# Minibinder mutations against PqqD

The starting design is an 88-residue minibinder whose four strands face pyrroloquinoline quinone biosynthesis protein PqqD, from the Terrabacteria group. Its hydrophobic side chains cover the target's strands and loops, while its aspartates pair with target arginines. All structures and outcomes here are computed predictions, with no measurements behind them.

Target: MGWTRSSTPRLARGVRLRWDPGRGRHLLLLPERVVVLNETAGAILELCDGERPVSDVVREMEARYGARGIESDVLEFLERMNEEGWIT

Starting design: GEEEEEEIDLDGEGLEAVKEFIEKFKRYFIRKIIRVSDGILVIIVRKEDEEVYREAEELLRELLEEGEIADFDIMEFEDMLYVFIFLP

Computed backbone of the complex, before any changes:
Amino acid sequence: MGWTRSSTPRLARGVRLRWDPGRGRHLLLLPERVVVLNETAGAILELCDGERPVSDVVREMEARYGARGIESDVLEFLERMNEEGWIT
Amino acid sequence: GEEEEEEIDLDGEGLEAVKEFIEKFKRYFIRKIIRVSDGILVIIVRKEDEEVYREAEELLRELLEEGEIADFDIMEFEDMLYVFIFLP
Repeated sequence: MGWTRSSTPRLARGVRLRWDPGRGRHLLLLPERVVVLNETAGAILELCDGERPVSDVVREMEARYGARGIESDVLEFLERMNEEGWIT
Repeated sequence: GEEEEEEIDLDGEGLEAVKEFIEKFKRYFIRKIIRVSDGILVIIVRKEDEEVYREAEELLRELLEEGEIADFDIMEFEDMLYVFIFLP
């Protein structure tokens, strides 16, 4: 799988991200499932709009959480989402 | 799996809103009703045309305004609508 810092991930068809105030978490809505996301997962996927490169996703996450050097973690997360068929 | 065919077995609290949706929407083929999470149902409807989406959304907004449901979302995928209903 060739995910790189220049890739522009987006949610796959049949996958929708929404905020659930009752749980205080993002949910991933799938055809016959709901997945409750942790805060970091929700934040990354919220930035996956098909136009923003991974490098910008990383920069936004670093700024938001006061972190550095997380590019490989973000790429690894996106790889897992792609393996599930949730991003493209 | 053996409960998938019985997924319309709902407790009474959300049943009235679901019954109203089903009754007003019965001219369309409802394929399945699933409890996908605590307080979240999905009603799967065959999408025959764009009118199906608009009519479902219009009805759900009415139920939301009346306080019968807490929220909703409609996701299109393949030839189906996945109508997510968030119960109060």

Mutations are always in the binder, and each mutant is built on the best design so far.

## V36F and F84L

Binder Val36, on strand 1, rests against target Arg33 and Val34, and Phe84, on strand 4, against target Leu29 and Val34. The mutant is predicted to bind far more loosely than the starting design. It has no reliable pose. Crowding at 36 or lost coverage at 84 could be responsible.

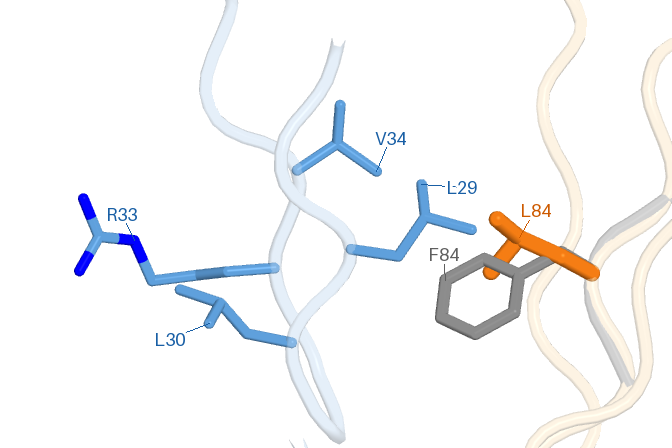
F84L overlaid on the earlier pose near target Leu29 and Val34, with the old side chain gray, the new one orange and target residues blue. Throughout, dashed lines are the polar contacts of just the one model drawn; the discussion ignores those that don't recur across predictions.

## K32I and F77L

Binder Lys32, on strand 1, forms a salt bridge with target Glu32, and Phe77, on strand 3, covers target Arg13, Gly14 and Pro31. The pair is predicted to reduce affinity. Ile32 makes no lasting contact, Leu77 misses Pro31, and neighboring strand 1 contacts shift or vanish. The lost charge pair probably contributes.

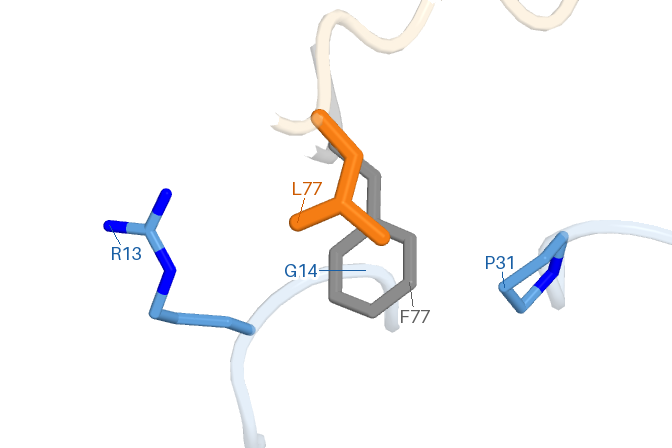
F77L beside target Arg13, Gly14 and Pro31.

## S37E and I44S

Binder Ser37, on strand 1, hydrogen-bonds to target Arg23, and Ile44, on strand 2, lies against target Glu32. Of the starting design and this mutant, the better predicted binder is the mutant, so both mutations carry forward. Glu37 only grazes target Arg23 and Val36, Ser44 only grazes Glu32, and binder Tyr82 now reaches Glu32. Serine may suit that carboxylate better than isoleucine, though neither mutation is tested alone.

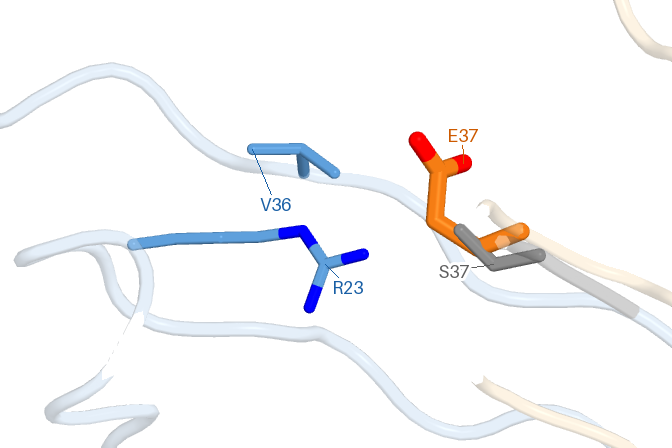
S37E beside target Arg23 and Val36.

## K32E and D38E

Binder Lys32 pairs with target Glu32, and loop residue Asp38 has a backbone hydrogen bond with target Arg23. Predicted binding weakens relative to the best design so far. Glu38 keeps the hydrogen bond, but the new glutamate at 32 loses contact, plausibly repelled by the target's own glutamate.

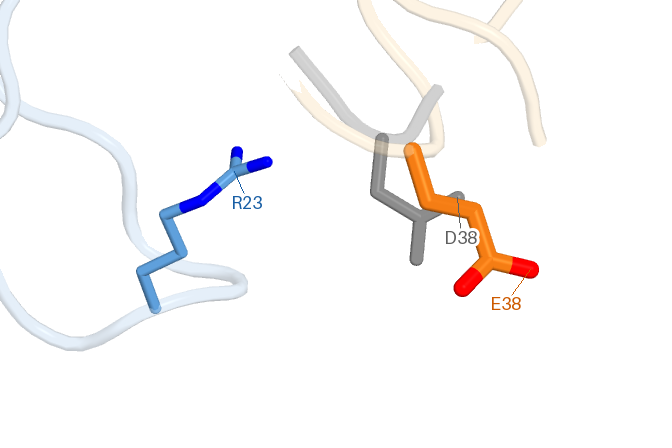
D38E beside target Arg23.

## S44F and D71G

Binder Ser44 sits at the edge of target Glu32, and Asp71, on strand 3, forms a salt bridge with target Arg18. Basically, these mutations push predicted binding far downward. No dependable pose emerges. Phenylalanine may crowd Glu32, while glycine gives up the charge pair and may loosen the strand.

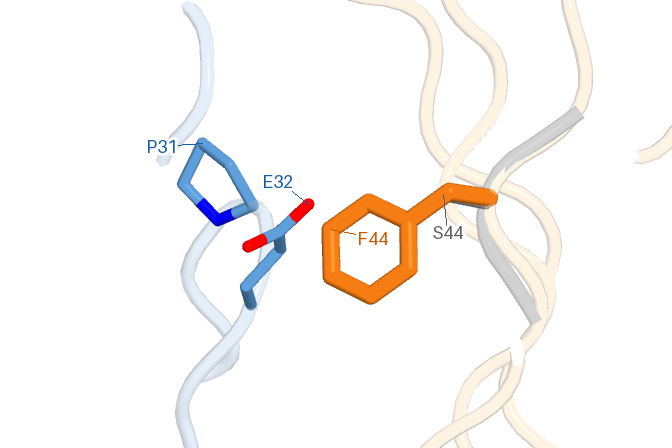
S44F overlaid on the earlier pose near target Pro31 and Glu32.

## F29D and V36A

Binder Phe29 lies in a loop without steady target contact, while Val36 touches target Arg33 and Val34. The mutant is predicted to bind more tightly and becomes the best design so far. Asp29 also stays clear, and Ala36 touches only Val34. In this design, binder Glu37 rests on target Val34 and Val36, and Ser44 hydrogen-bonds to target Glu32. Alanine may let the sheet settle closer, but Asp29 could also contribute.

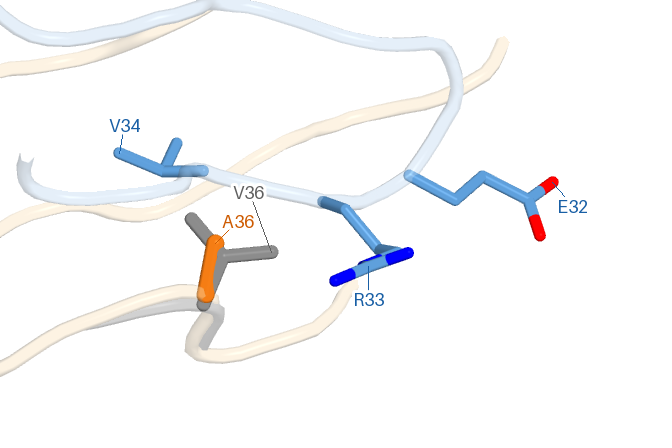
V36A beside target Glu32, Arg33 and Val34.

## L15Y and K24R

Neither binder Leu15, in a loop, nor Lys24, on helix 1, holds a target contact. The pair is classed as neutral for predicted affinity and is not kept. The replacements also stay off the target, which likely explains the result.

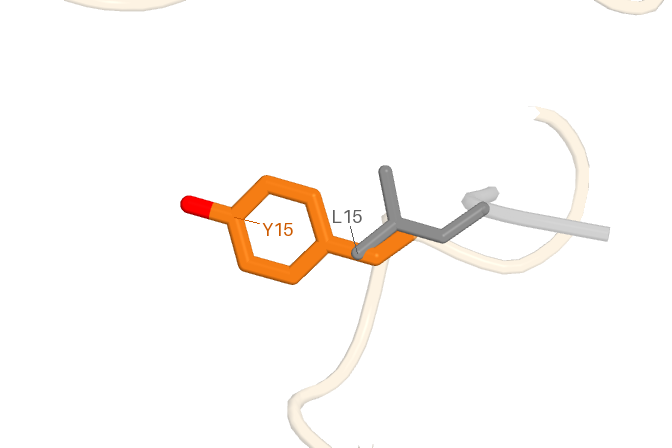
L15Y, with no target residue close enough to draw.

## I40S and V42A

On binder strand 2, Ile40 leans on target Val34 and Val42 brushes target Glu32. Of the two designs, the best so far is by far the better predicted binder. Ser40 hardly reaches Val34, Ala42 loses contact, and binder Glu37 and Ser44 lose their hold. Binder Asp38 also comes near the like-charged target Asp20. Trimming these hydrophobic side chains probably undermines the surrounding packing.

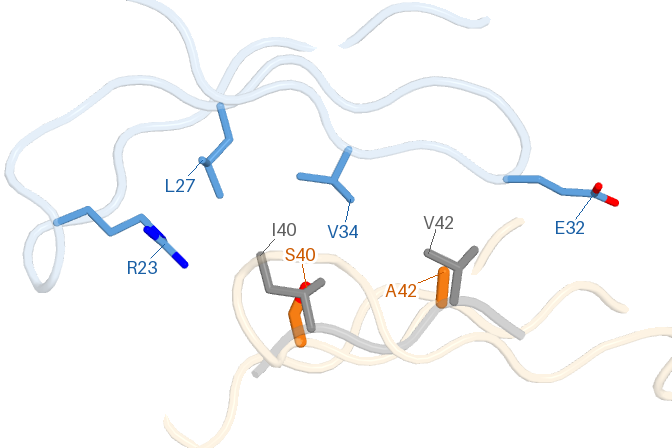
I40S and V42A near target Arg23, Leu27, Glu32 and Val34.

## K32A and M75D

Binder Lys32 pairs with target Glu32, and Met75, on strand 3, nestles among target Gly14, Val15, Leu30 and Pro31. Predicted binding is much weakened. Ala32 scarcely meets Glu32. Asp75 trades the methionine's contacts for a salt bridge with target Arg16, against which binder Asp73 no longer packs. The new bridge apparently cannot repay the combined losses.

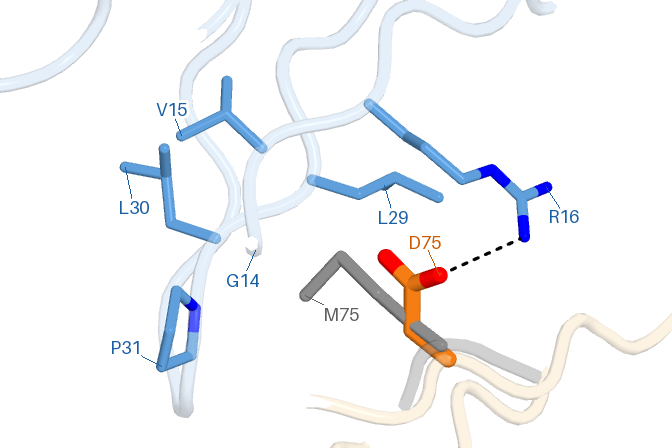
M75D near target Gly14, Val15, Arg16, Leu30 and Pro31.

## L60S and F84Y

Binder Leu60, on helix 2, has no steady target contact, while Phe84 covers target Leu29 and Val34. These mutations leave predicted binding about where it was and are not kept. Ser60 stays away. Tyr84 preserves the packing and hydrogen-bonds to the backbone of target Leu30, perhaps only offsetting the cost of taking its hydroxyl out of water.

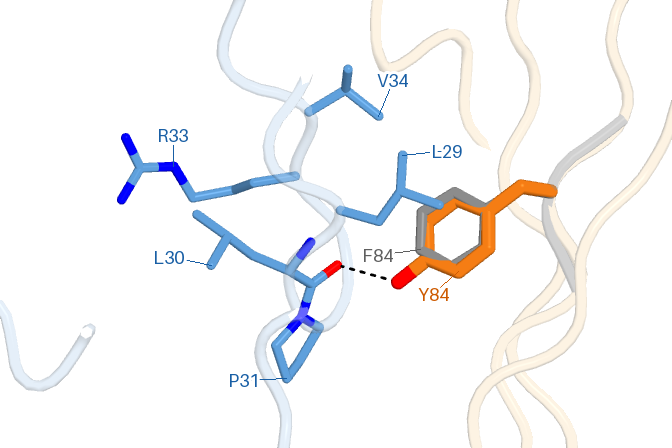
F84Y beside target Leu29, Leu30 and Val34.

## K32I and A36V

Binder Lys32 bridges to target Glu32, and Ala36 touches target Val34. The mutant is expected to bind far more loosely than the best design so far. Neither replacement holds a contact, binder Ile33 takes over from Ile34 at target Glu32, and Glu37 loses its packing. Both K32I mutants show this Ile33 switch, suggesting that the lysine helps position strand 1.

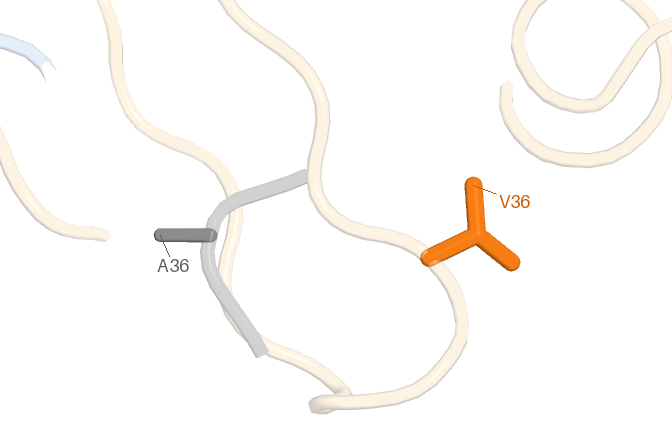
A36V with the old binder overlaid on the new pose and no target residue close enough to draw.

## F84S and F86E

On binder strand 4, Phe84 covers target Leu29 and Val34, and Phe86 lies against target Arg18 and Leu27. The pair is predicted to reduce affinity sharply. No convincing pose remains, probably because polar side chains cannot replace the rings over the target's leucines.

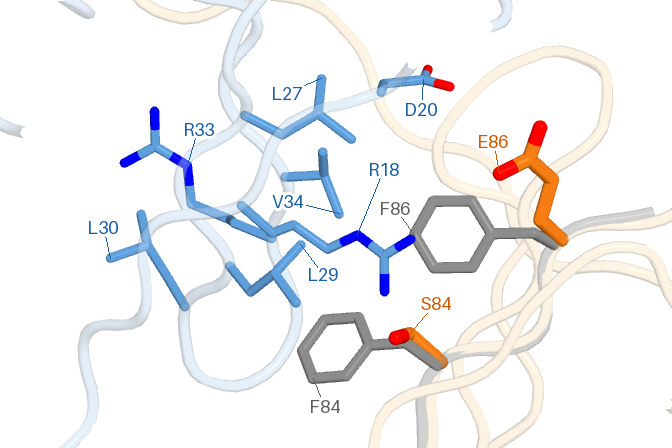
F84S and F86E overlaid on the earlier pose near target Arg18, Leu27, Leu29 and Val34.

## D38Q and F84T

Binder Asp38 has its backbone hydrogen bond with target Arg23, and Phe84 spans target Leu29 and Val34. Between this mutant and the best design so far, the prediction strongly favors the latter. Gln38 retains the bond, but Thr84 only skims Leu29. Lost aromatic coverage is a likely cause, though the lost charge at 38 may matter too.

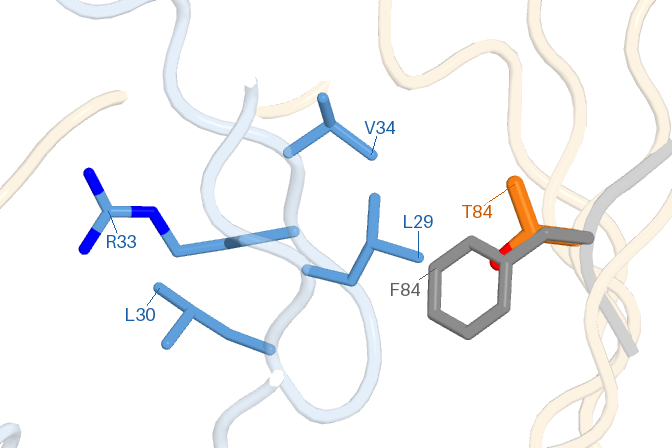
F84T beside target Leu29 and Val34.

## D38M and Y82F

Binder Asp38 meets target Arg23, and Tyr82, on strand 4, rests on target Pro31 and Glu32. The binding prediction comes out weaker. Met38 keeps the backbone bond and adds packing with target Arg23 and Val36, while Phe82 keeps the tyrosine's partners. These contacts do not explain the decline.

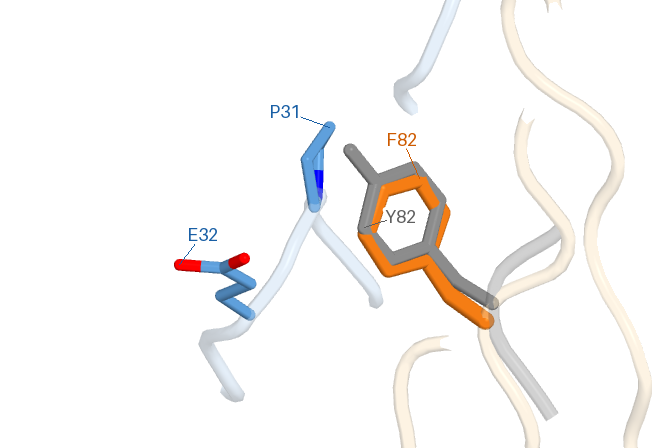
Y82F beside target Pro31 and Glu32.

## A36Y and E37K

Binder Ala36 touches target Val34, and Glu37 lies across target Val34 and Val36. Together, the mutations drive predicted binding steeply downward. Tyr36 reaches target Arg33 and Val34, and binder Met75 picks up target Arg16, but Lys37 loses contact and Ser44 loses its hydrogen bond. The ring may prop the sheet away, and lysine may be unwelcome near target Arg23.

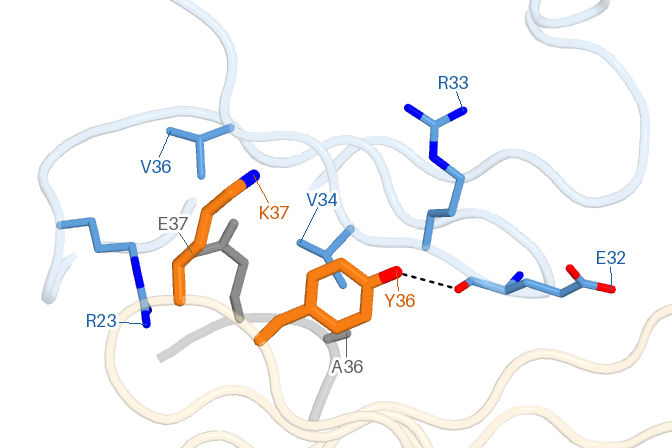
A36Y and E37K near target Arg23, Arg33, Val34 and Val36.

## G14D and F84Y

Binder Gly14 sits in a loop with no steady target contact, and Phe84 covers target Leu29 and Val34. Predicted binding is on par with the best design so far, which stays. Asp14 remains off the interface, and Tyr84 again adds its bond to the target Leu30 backbone. Keeping the ring seems to be what counts.

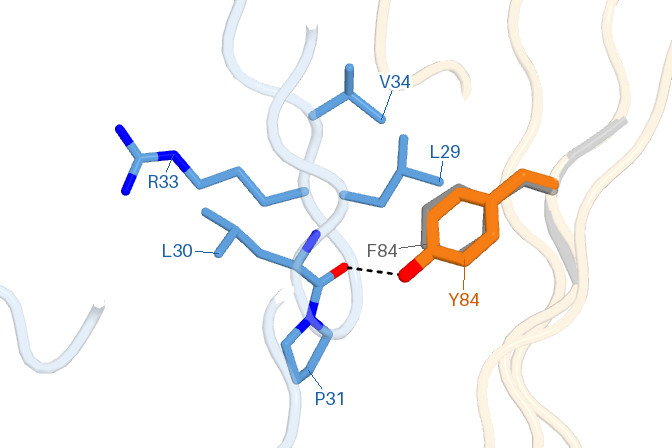
F84Y near target Leu29, Leu30 and Val34.

## F77H and F84Y

Binder Phe77 covers target Arg13, Gly14 and Pro31, and Phe84 covers target Leu29 and Val34. The pair is predicted to be affinity-neutral and is not kept. His77 holds Arg13 and Gly14 but misses Pro31, Tyr84 repeats its backbone bond, and binder Ile40 gains contact with target Arg23. Reaching Pro31 from position 77 therefore appears dispensable here.

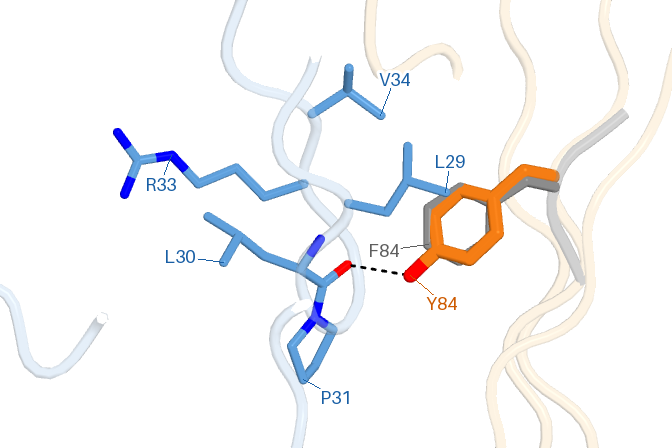
F84Y with target Leu29, Leu30, Pro31 and Val34.

## The resulting design

The best design overall carries F29D, V36A, S37E and I44S. It has a confidently modelled interface and is predicted to bind better than the start.

Final design: GEEEEEEIDLDGEGLEAVKEFIEKFKRYDIRKIIRAEDGILVISVRKEDEEVYREAEELLRELLEEGEIADFDIMEFEDMLYVFIFLP

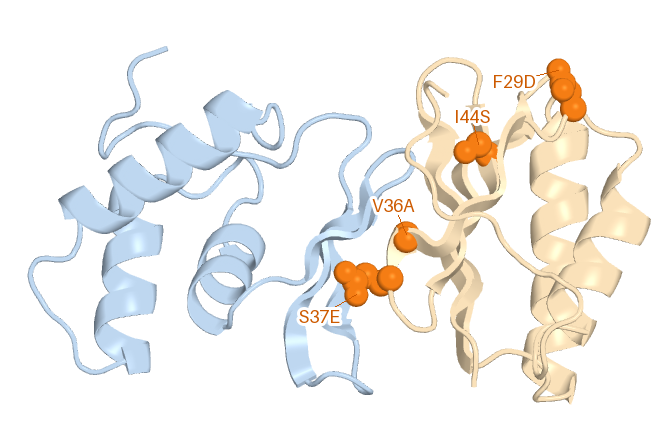
The final complex, with the target pale blue, the binder pale orange and side chains that differ from the start as orange spheres.

## What PqqD wants from a binder

The predictions favor a sheet with hydrophobic cover and complementary charges, although paired mutations leave individual contributions uncertain. Binder position 84 suits phenylalanine or tyrosine over target Leu29 and Val34. Binder Phe86 covers target Leu27, Ile40 supports the packing at target Val34, and Met75 fills the patch around target Val15 and Leu30. Position 77 tolerates histidine as well as phenylalanine.

Around these, the predictions favor binder Lys32, Ser44 and Tyr82 at target Glu32, binder Asp71 and Asp73 facing target Arg18 and Arg16, and a small Ala36 followed by Glu37 and Asp38.

They disfavor replacing Lys32, adding bulk at 36 or 44, and putting small or charged residues at 40, 75, 84 or 86. An extra hydrogen bond or salt bridge does not by itself ensure better predicted binding.